# Substitutions in a minibinder against a RelE/ParE family toxin

The target was a type II toxin-antitoxin system RelE/ParE family toxin from Brevundimonas.

Target sequence: MAVLIVVAQTAAFTAQARAEGMTEAEITTAINIIAANPTGGVSLGGGLYKVRVPREGSGKSGGYRVVTLYVSDNAPVVLLAVLSKSNAANFTPRALAAMKDVAKTLKSGMRP

Starting binder sequence: MDRRVRRLRDEARELHTDAIIIVHVFQLPSPDDPGGPPRLLDRAEIRGLPALMRYVREARRRYR

Predicted structure:
């Protein structure tokens, strides 16, 4: 049986990607990376993962950090946020707590 | 407060009403037939979480 992975690109994620200067090709790259391995990033707890995505023209240490919510293979993987490396302070404890609250709300909304 | 986080909270509330979600359905190789990268099967624009969850259920039925 083939495994299906559904990736949900929210309007909020799209707006953040554009604000960070992420191109459509870079968004496509991010989605493919995440679909190939939904739990492959650094776990932040609560089903949240931080995934590195290459930025065109940057070295390997540059690029984007995409935050995803993964619950199970039966639910979509939700793209929540994106930050560039230059915004390292954006994953403060306060920001992480707020993302975990959002994840909890989304998990509730995704129950059958 | 981080503006990105505030926008995420607003979006979470709106997902139950009418927010647009771009949905990508991929097929991964099975363990019995390992292969290349994920294969995109479908892409759709969906409004709200209830419609998204219906779409996911349908996709799983269609491509199992």
């Amino acid at each position: 049986m083939a495994v299906l992975i559904v990736v949900a690109q929210t309007a909020a994620f799209t707006a953040q990607a554009r604000a960070e200067g992420m191109t459509e090709a870079e968004i496509t790259t991010a989605i493919n990376i995440i679909a190939a391995n939904p739990t492959g990033g650094v776990s932040l707890g609560g089903g949240l993962y931080k995934v590195r995505v290459p930025r065109e023209g940057s070295g390997k240490s540059g690029g984007y950090r995409v935050v995803t919510l993964y619950v199970s293979d039966n639910a979509p993987v939700v793209l929540l946020a994106v930050l560039s490396k230059s915004n390292a302070a954006n994953f403060t404890p306060r920001a992480l707590a707020a993302m975990k609250d959002v994840a909890k709300t989304l998990k509730s909304g995704m129950r059958p | 407060m981080d503006r990105r986080v505030r926008r995420l909270r607003d979006e979470a509330r709106e997902l139950h009403t009418d927010a647009i979600i771009i949905v990508h359905v991929f097929q991964l190789p099975s363990p019995d037939d390992p292969g290349g990268p994920p294969r995109l099967l479908d892409r759709a624009e969906i409004r709200g979480l209830p419609a998204l969850m219906r779409y996911v259920r349908e996709a799983r039925r269609r491509y199992r």

All structures and binding outcomes described here were computed rather than measured.

## D2E and L8N

When D2E and L8N were introduced into the binder's first helix, predicted binding stayed about the same. Neither acidic residue at position 2 made a steady target contact. L8 had rested against target L80, whereas N8 only grazed target V102, suggesting that the leucine's hydrophobic contact was dispensable. The starting design remained the running best.

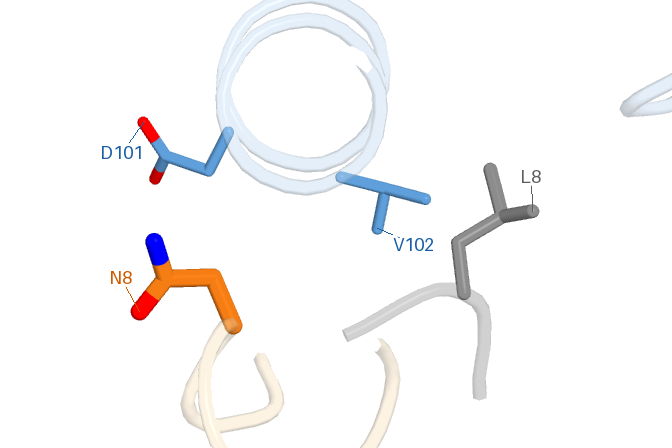
L8N near target D101 and V102, with the old binder laid onto the new pose, the old side chain gray, the new one orange and target residues blue. The close-ups each come from a single predicted structure, whose polar contacts are dashed; the description keeps to bonds found in a majority of the models.

## I21S

Variant I21S was predicted to preserve affinity and was not carried forward. In the binder's strand, I21 had packed against target A8, while the small, polar serine only brushed target Q9 and T10. Binder V23 took up contact with A8, which may have compensated.

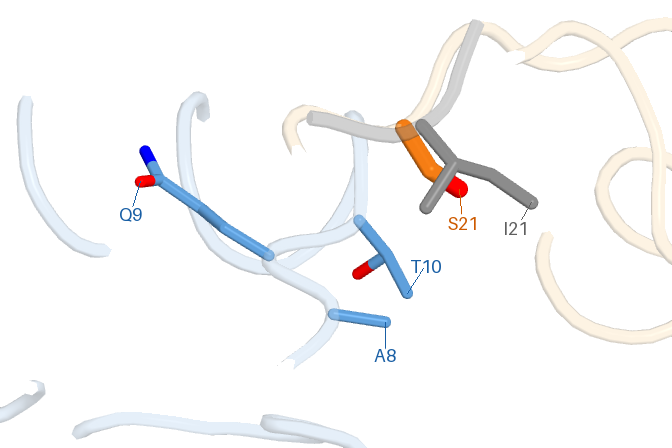
I21S with target A8, Q9 and T10.

## V25R and F26M

The paired strand substitutions V25R and F26M were neutral for modelled binding. Arginine reached target L4, where valine had only skimmed target I5 and V6. Methionine lost the aromatic ring's contacts with target V7 and N32 but kept those with I31 and A35, along with the backbone hydrogen bond to I5. Gains and losses may have balanced, and neither substitution was kept.

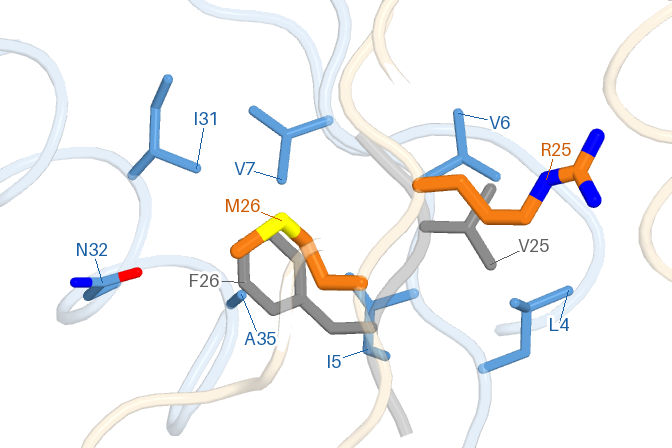
V25R and F26M with target L4, I5, V6, V7, I31, N32 and A35.

## L52V

With L52V, the binder was predicted to be on par with the running best, which stayed unchanged. L52, in the second helix, had leaned on target P76, which the shorter valine scarcely reached. Binder V56 also lost P76, while binder M53 gained target A75. A smaller hydrophobic side chain appeared adequate here.

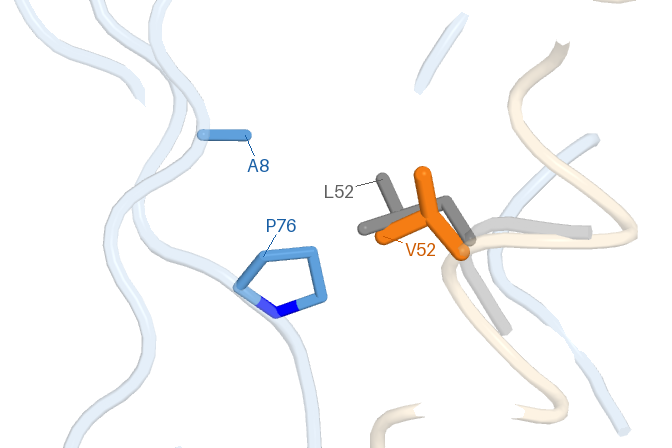
L52V with target A8 and P76.

## R4I and L52R

R4I and L52R were tried together, and computed binding dropped sharply. In the first helix, R4 had lain against target Q16 and L83 and formed a salt bridge with target E20, whereas isoleucine kept only a faint contact with L83. R52 lost the leucine's contact with target P76 and found no steady partner.

The short, branched isoleucine may have lacked reach, and a charge may have suited the nonpolar site at position 52 poorly. The variant could not separate these effects, and both substitutions were discarded.

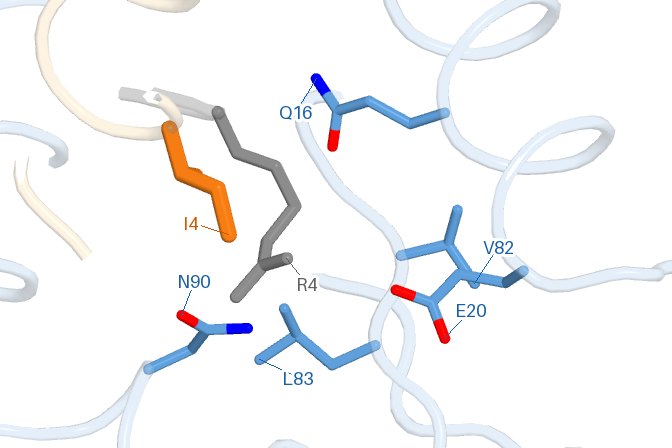
R4I with target Q16, E20, V82, L83 and N90.

## R60Q

When R60Q was introduced into the second helix, predicted binding changed little. The arginine's packing against target N74 gave way to a hydrogen bond from glutamine to the backbone of target D73. A positive charge therefore seemed unnecessary beside this target loop. The substitution was not retained.

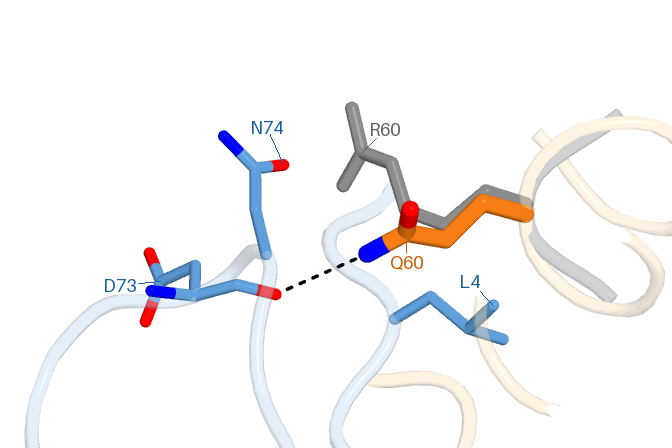
R60Q with target L4, D73 and N74.

## A12G

Variant A12G was classed as affinity-preserving in the predictions. A12, in the first helix, had only grazed target V102 and L106, and glycine still brushed V102, so little direct packing was at stake. Glycine generally destabilizes helices, but no net penalty appeared, even though binder R4 lost its salt bridge to target E20. The running best was unchanged.

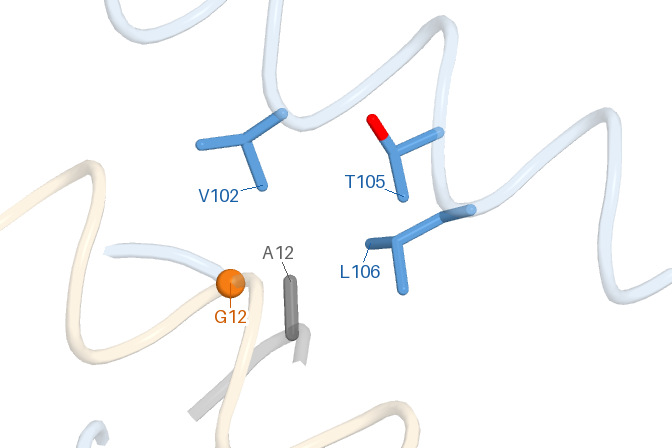
A12G with target V102, T105 and L106.

## L28Q

The L28Q substitution was neutral for predicted binding and was not kept. In the loop after the binder's strand, glutamine preserved the leucine's backbone hydrogen bond with target V3 and its packing against target V3 and I5. An added hydrogen bond to the backbone of target A35 brought no evident benefit, perhaps because it merely replaced bonds to water.

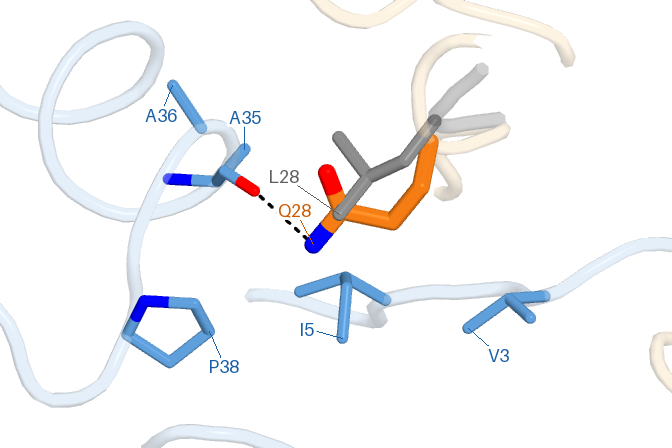
L28Q with target V3, I5, A35, A36 and P38.

## L52Q

With L52Q, the binder was predicted to bind more loosely than the running best, so leucine was retained. Glutamine still lay against target P76, and no contact was lost elsewhere, so the contacts did not explain the decline. Since valine had been tolerated and arginine had been part of a much poorer variant, a plausible inference was that position 52 needed a nonpolar side chain.

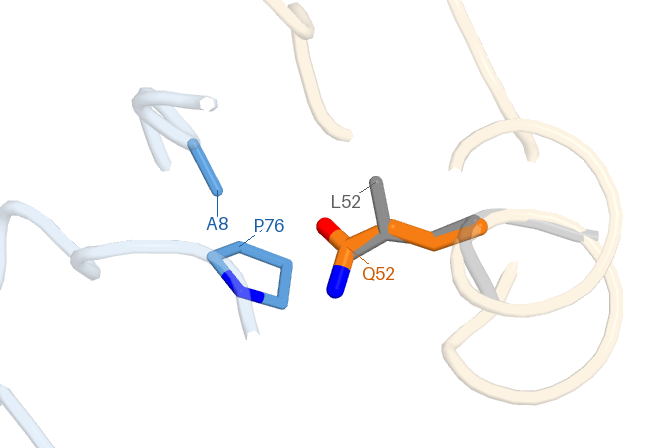
L52Q with target A8 and P76.

## L8I and L49Q

L8I and L49Q were tried together, and modelled binding held steady. Position 8 exchanged target L80 for A95, A98, M99 and V102 along a target helix. In the binder's second helix, Q49 kept the contact with target G109 and added packing against target L106 and a hydrogen bond to its backbone. Losses elsewhere, including the salt bridge from binder R4 to target E20, may have offset these gains. Neither substitution was carried forward.

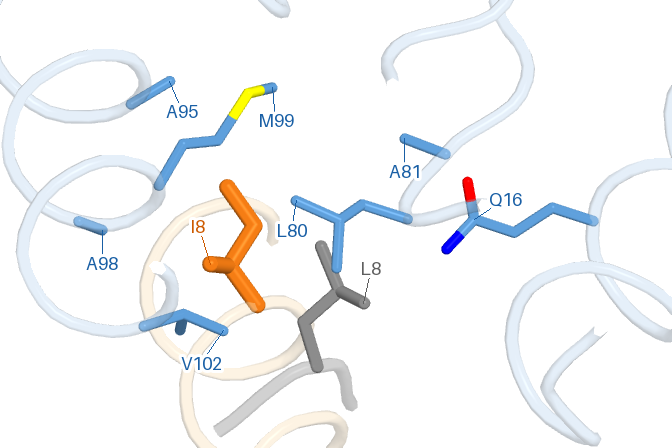
L8I with target L80, A95, A98, M99 and V102, among others.

## I22L

When I22L was introduced into the strand, expected binding stayed about the same, and the running best stood. Both isomers packed against target Q9 and formed a backbone hydrogen bond with it. That bond involves only main-chain atoms, which probably helped the position accept a similar side chain.

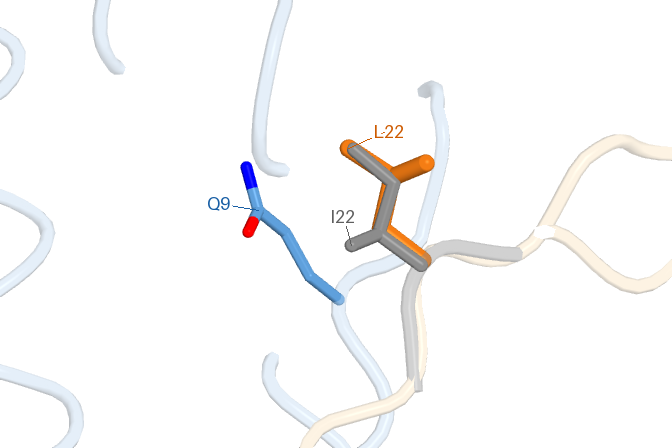
I22L with target Q9.

## A59S

Variant A59S was computed to preserve affinity and was not adopted. At this second-helix position, alanine and serine both made only glancing contact with target L4. The added hydroxyl apparently lay too far from the target to matter.

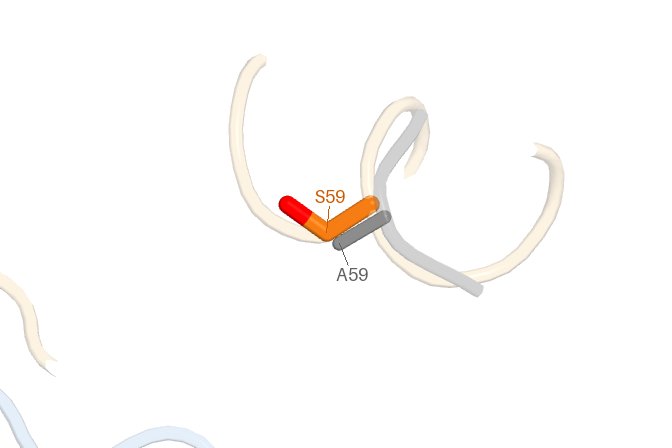
A59S, with no target residue close enough to be drawn.

## A12G and L15F

Combining A12G with L15F in the first helix was neutral for predicted binding. G12 again only brushed target V102. Phenylalanine kept the leucine's contact with target L106 and extended to target V78. As A12G alone had also been neutral, this hydrophobic patch seemed to accommodate the larger ring without rewarding it. Neither substitution was kept.

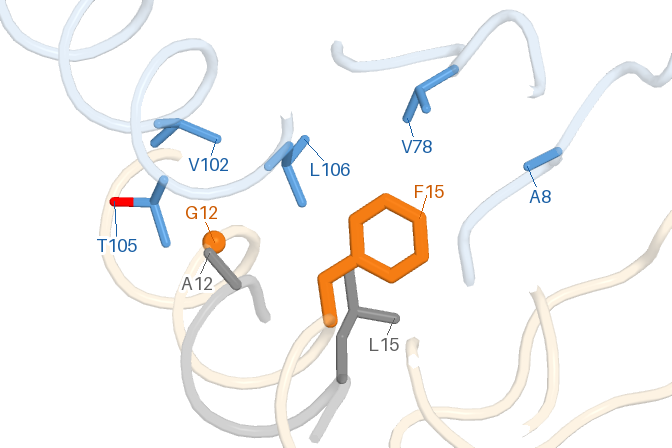
A12G and L15F with target A8, V78, V102, T105 and L106.

## V5M

With V5M, predicted affinity was level with that of the running best. From the first helix, methionine retained the valine's contacts with target A95 and A98 and also reached target M99. The cost of ordering a flexible side chain may have cancelled the extra packing. The starting design remained the running best.

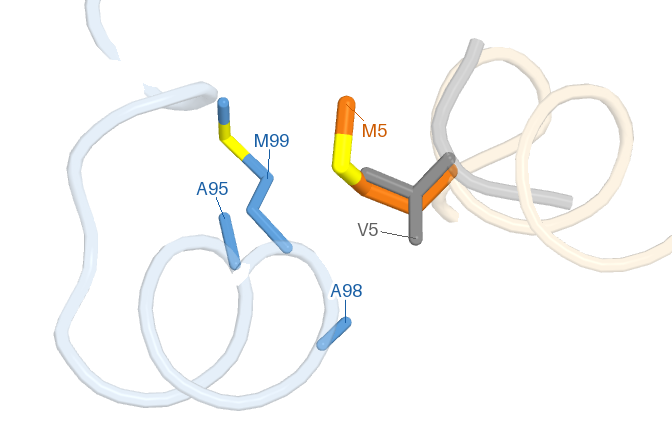
V5M with target A95, A98 and M99.

## R4M and L28A

R4M and L28A were tried together, and computed binding rose. M4 gave up the salt bridge with target E20, kept target Q16 and L83, and gained target F91. Nearby, binder M1, V5 and R7 picked up target T92, R94 and A15, respectively. In the loop, A28 preserved the backbone hydrogen bond with target V3 and the packing against target V3 and I5.

An unbranched, nonpolar methionine plausibly suited the surface formed by L83 and F91, with a reach that isoleucine had lacked. Neither substitution was tested alone, however, so the gain belonged to the pair. This variant became the running best.

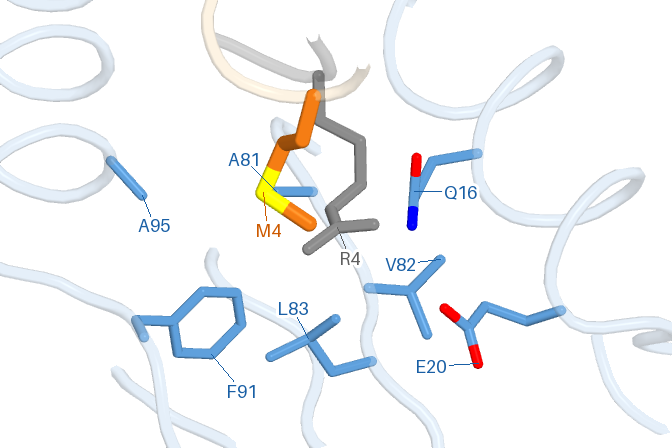
R4M with target Q16, E20, L83 and F91, among others.

## I21L

When I21L was added to the binder carrying R4M and L28A, predicted binding improved, and the substitution was kept. Isoleucine had rested on target A8, whereas leucine lay against target T10. Elsewhere, binder R7 lost a hydrogen bond to target Q16.

Leucine branches farther from the backbone and may have fitted better against T10, which serine had only brushed in the earlier background. The exchange of contacts did not by itself explain the gain.

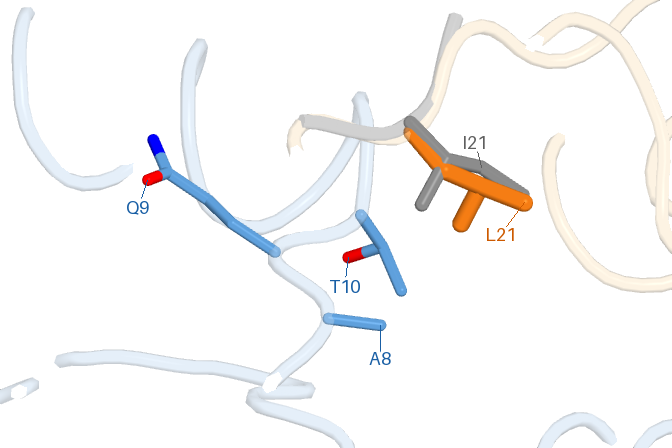
I21L with target A8, Q9 and T10.

## The design with R4M, I21L and L28A

The best design overall carried R4M, I21L and L28A. It was predicted to bind far better than the starting design, and its interface was modelled with confidence.

Final binder sequence: MDRMVRRLRDEARELHTDAILIVHVFQAPSPDDPGGPPRLLDRAEIRGLPALMRYVREARRRYR

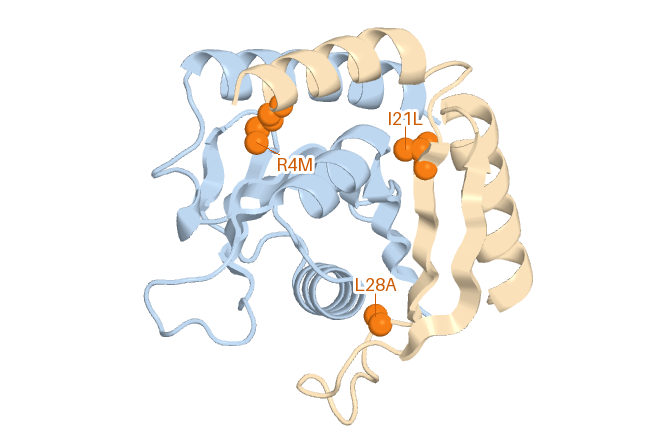
The whole final complex, with the target pale blue, the binder pale orange and the side chains changed by R4M, I21L and L28A as orange spheres.

## What the predictions favored

The modelled interface was built on pairing with the target's N-terminal strand and its flanking residues. Binder I20, I22, H24, F26 and A28 formed backbone hydrogen bonds with target A11, Q9, V7, I5 and V3, respectively. Side chains along this stretch had some freedom: position 22 accepted leucine, position 26 methionine (alongside V25R), and position 28 glutamine or alanine. Position 21 did best with leucine against target T10.

The binder's helices supplied mostly hydrophobic packing. In the first, the predictions favored methionine at position 4 against target L83 and F91, in combination with alanine at position 28. Binder V5, L8, A12 and L15 lined the target helix from R94 to L106, and binder E11 hydrogen-bonded to the backbone of target A11 and A12. In the second, binder L52, M53 and V56 gathered around target P76, with leucine or valine suiting position 52. Position 60 accepted arginine or glutamine, both able to donate hydrogen bonds to the target backbone near D73.

The predictions argued against glutamine at position 52, and probably polar residues there generally, and most strongly against combining R52 with I4. They gave little reason to protect the salt bridge to target E20, or to add bulk or hydrogen bonds solely to make more contacts.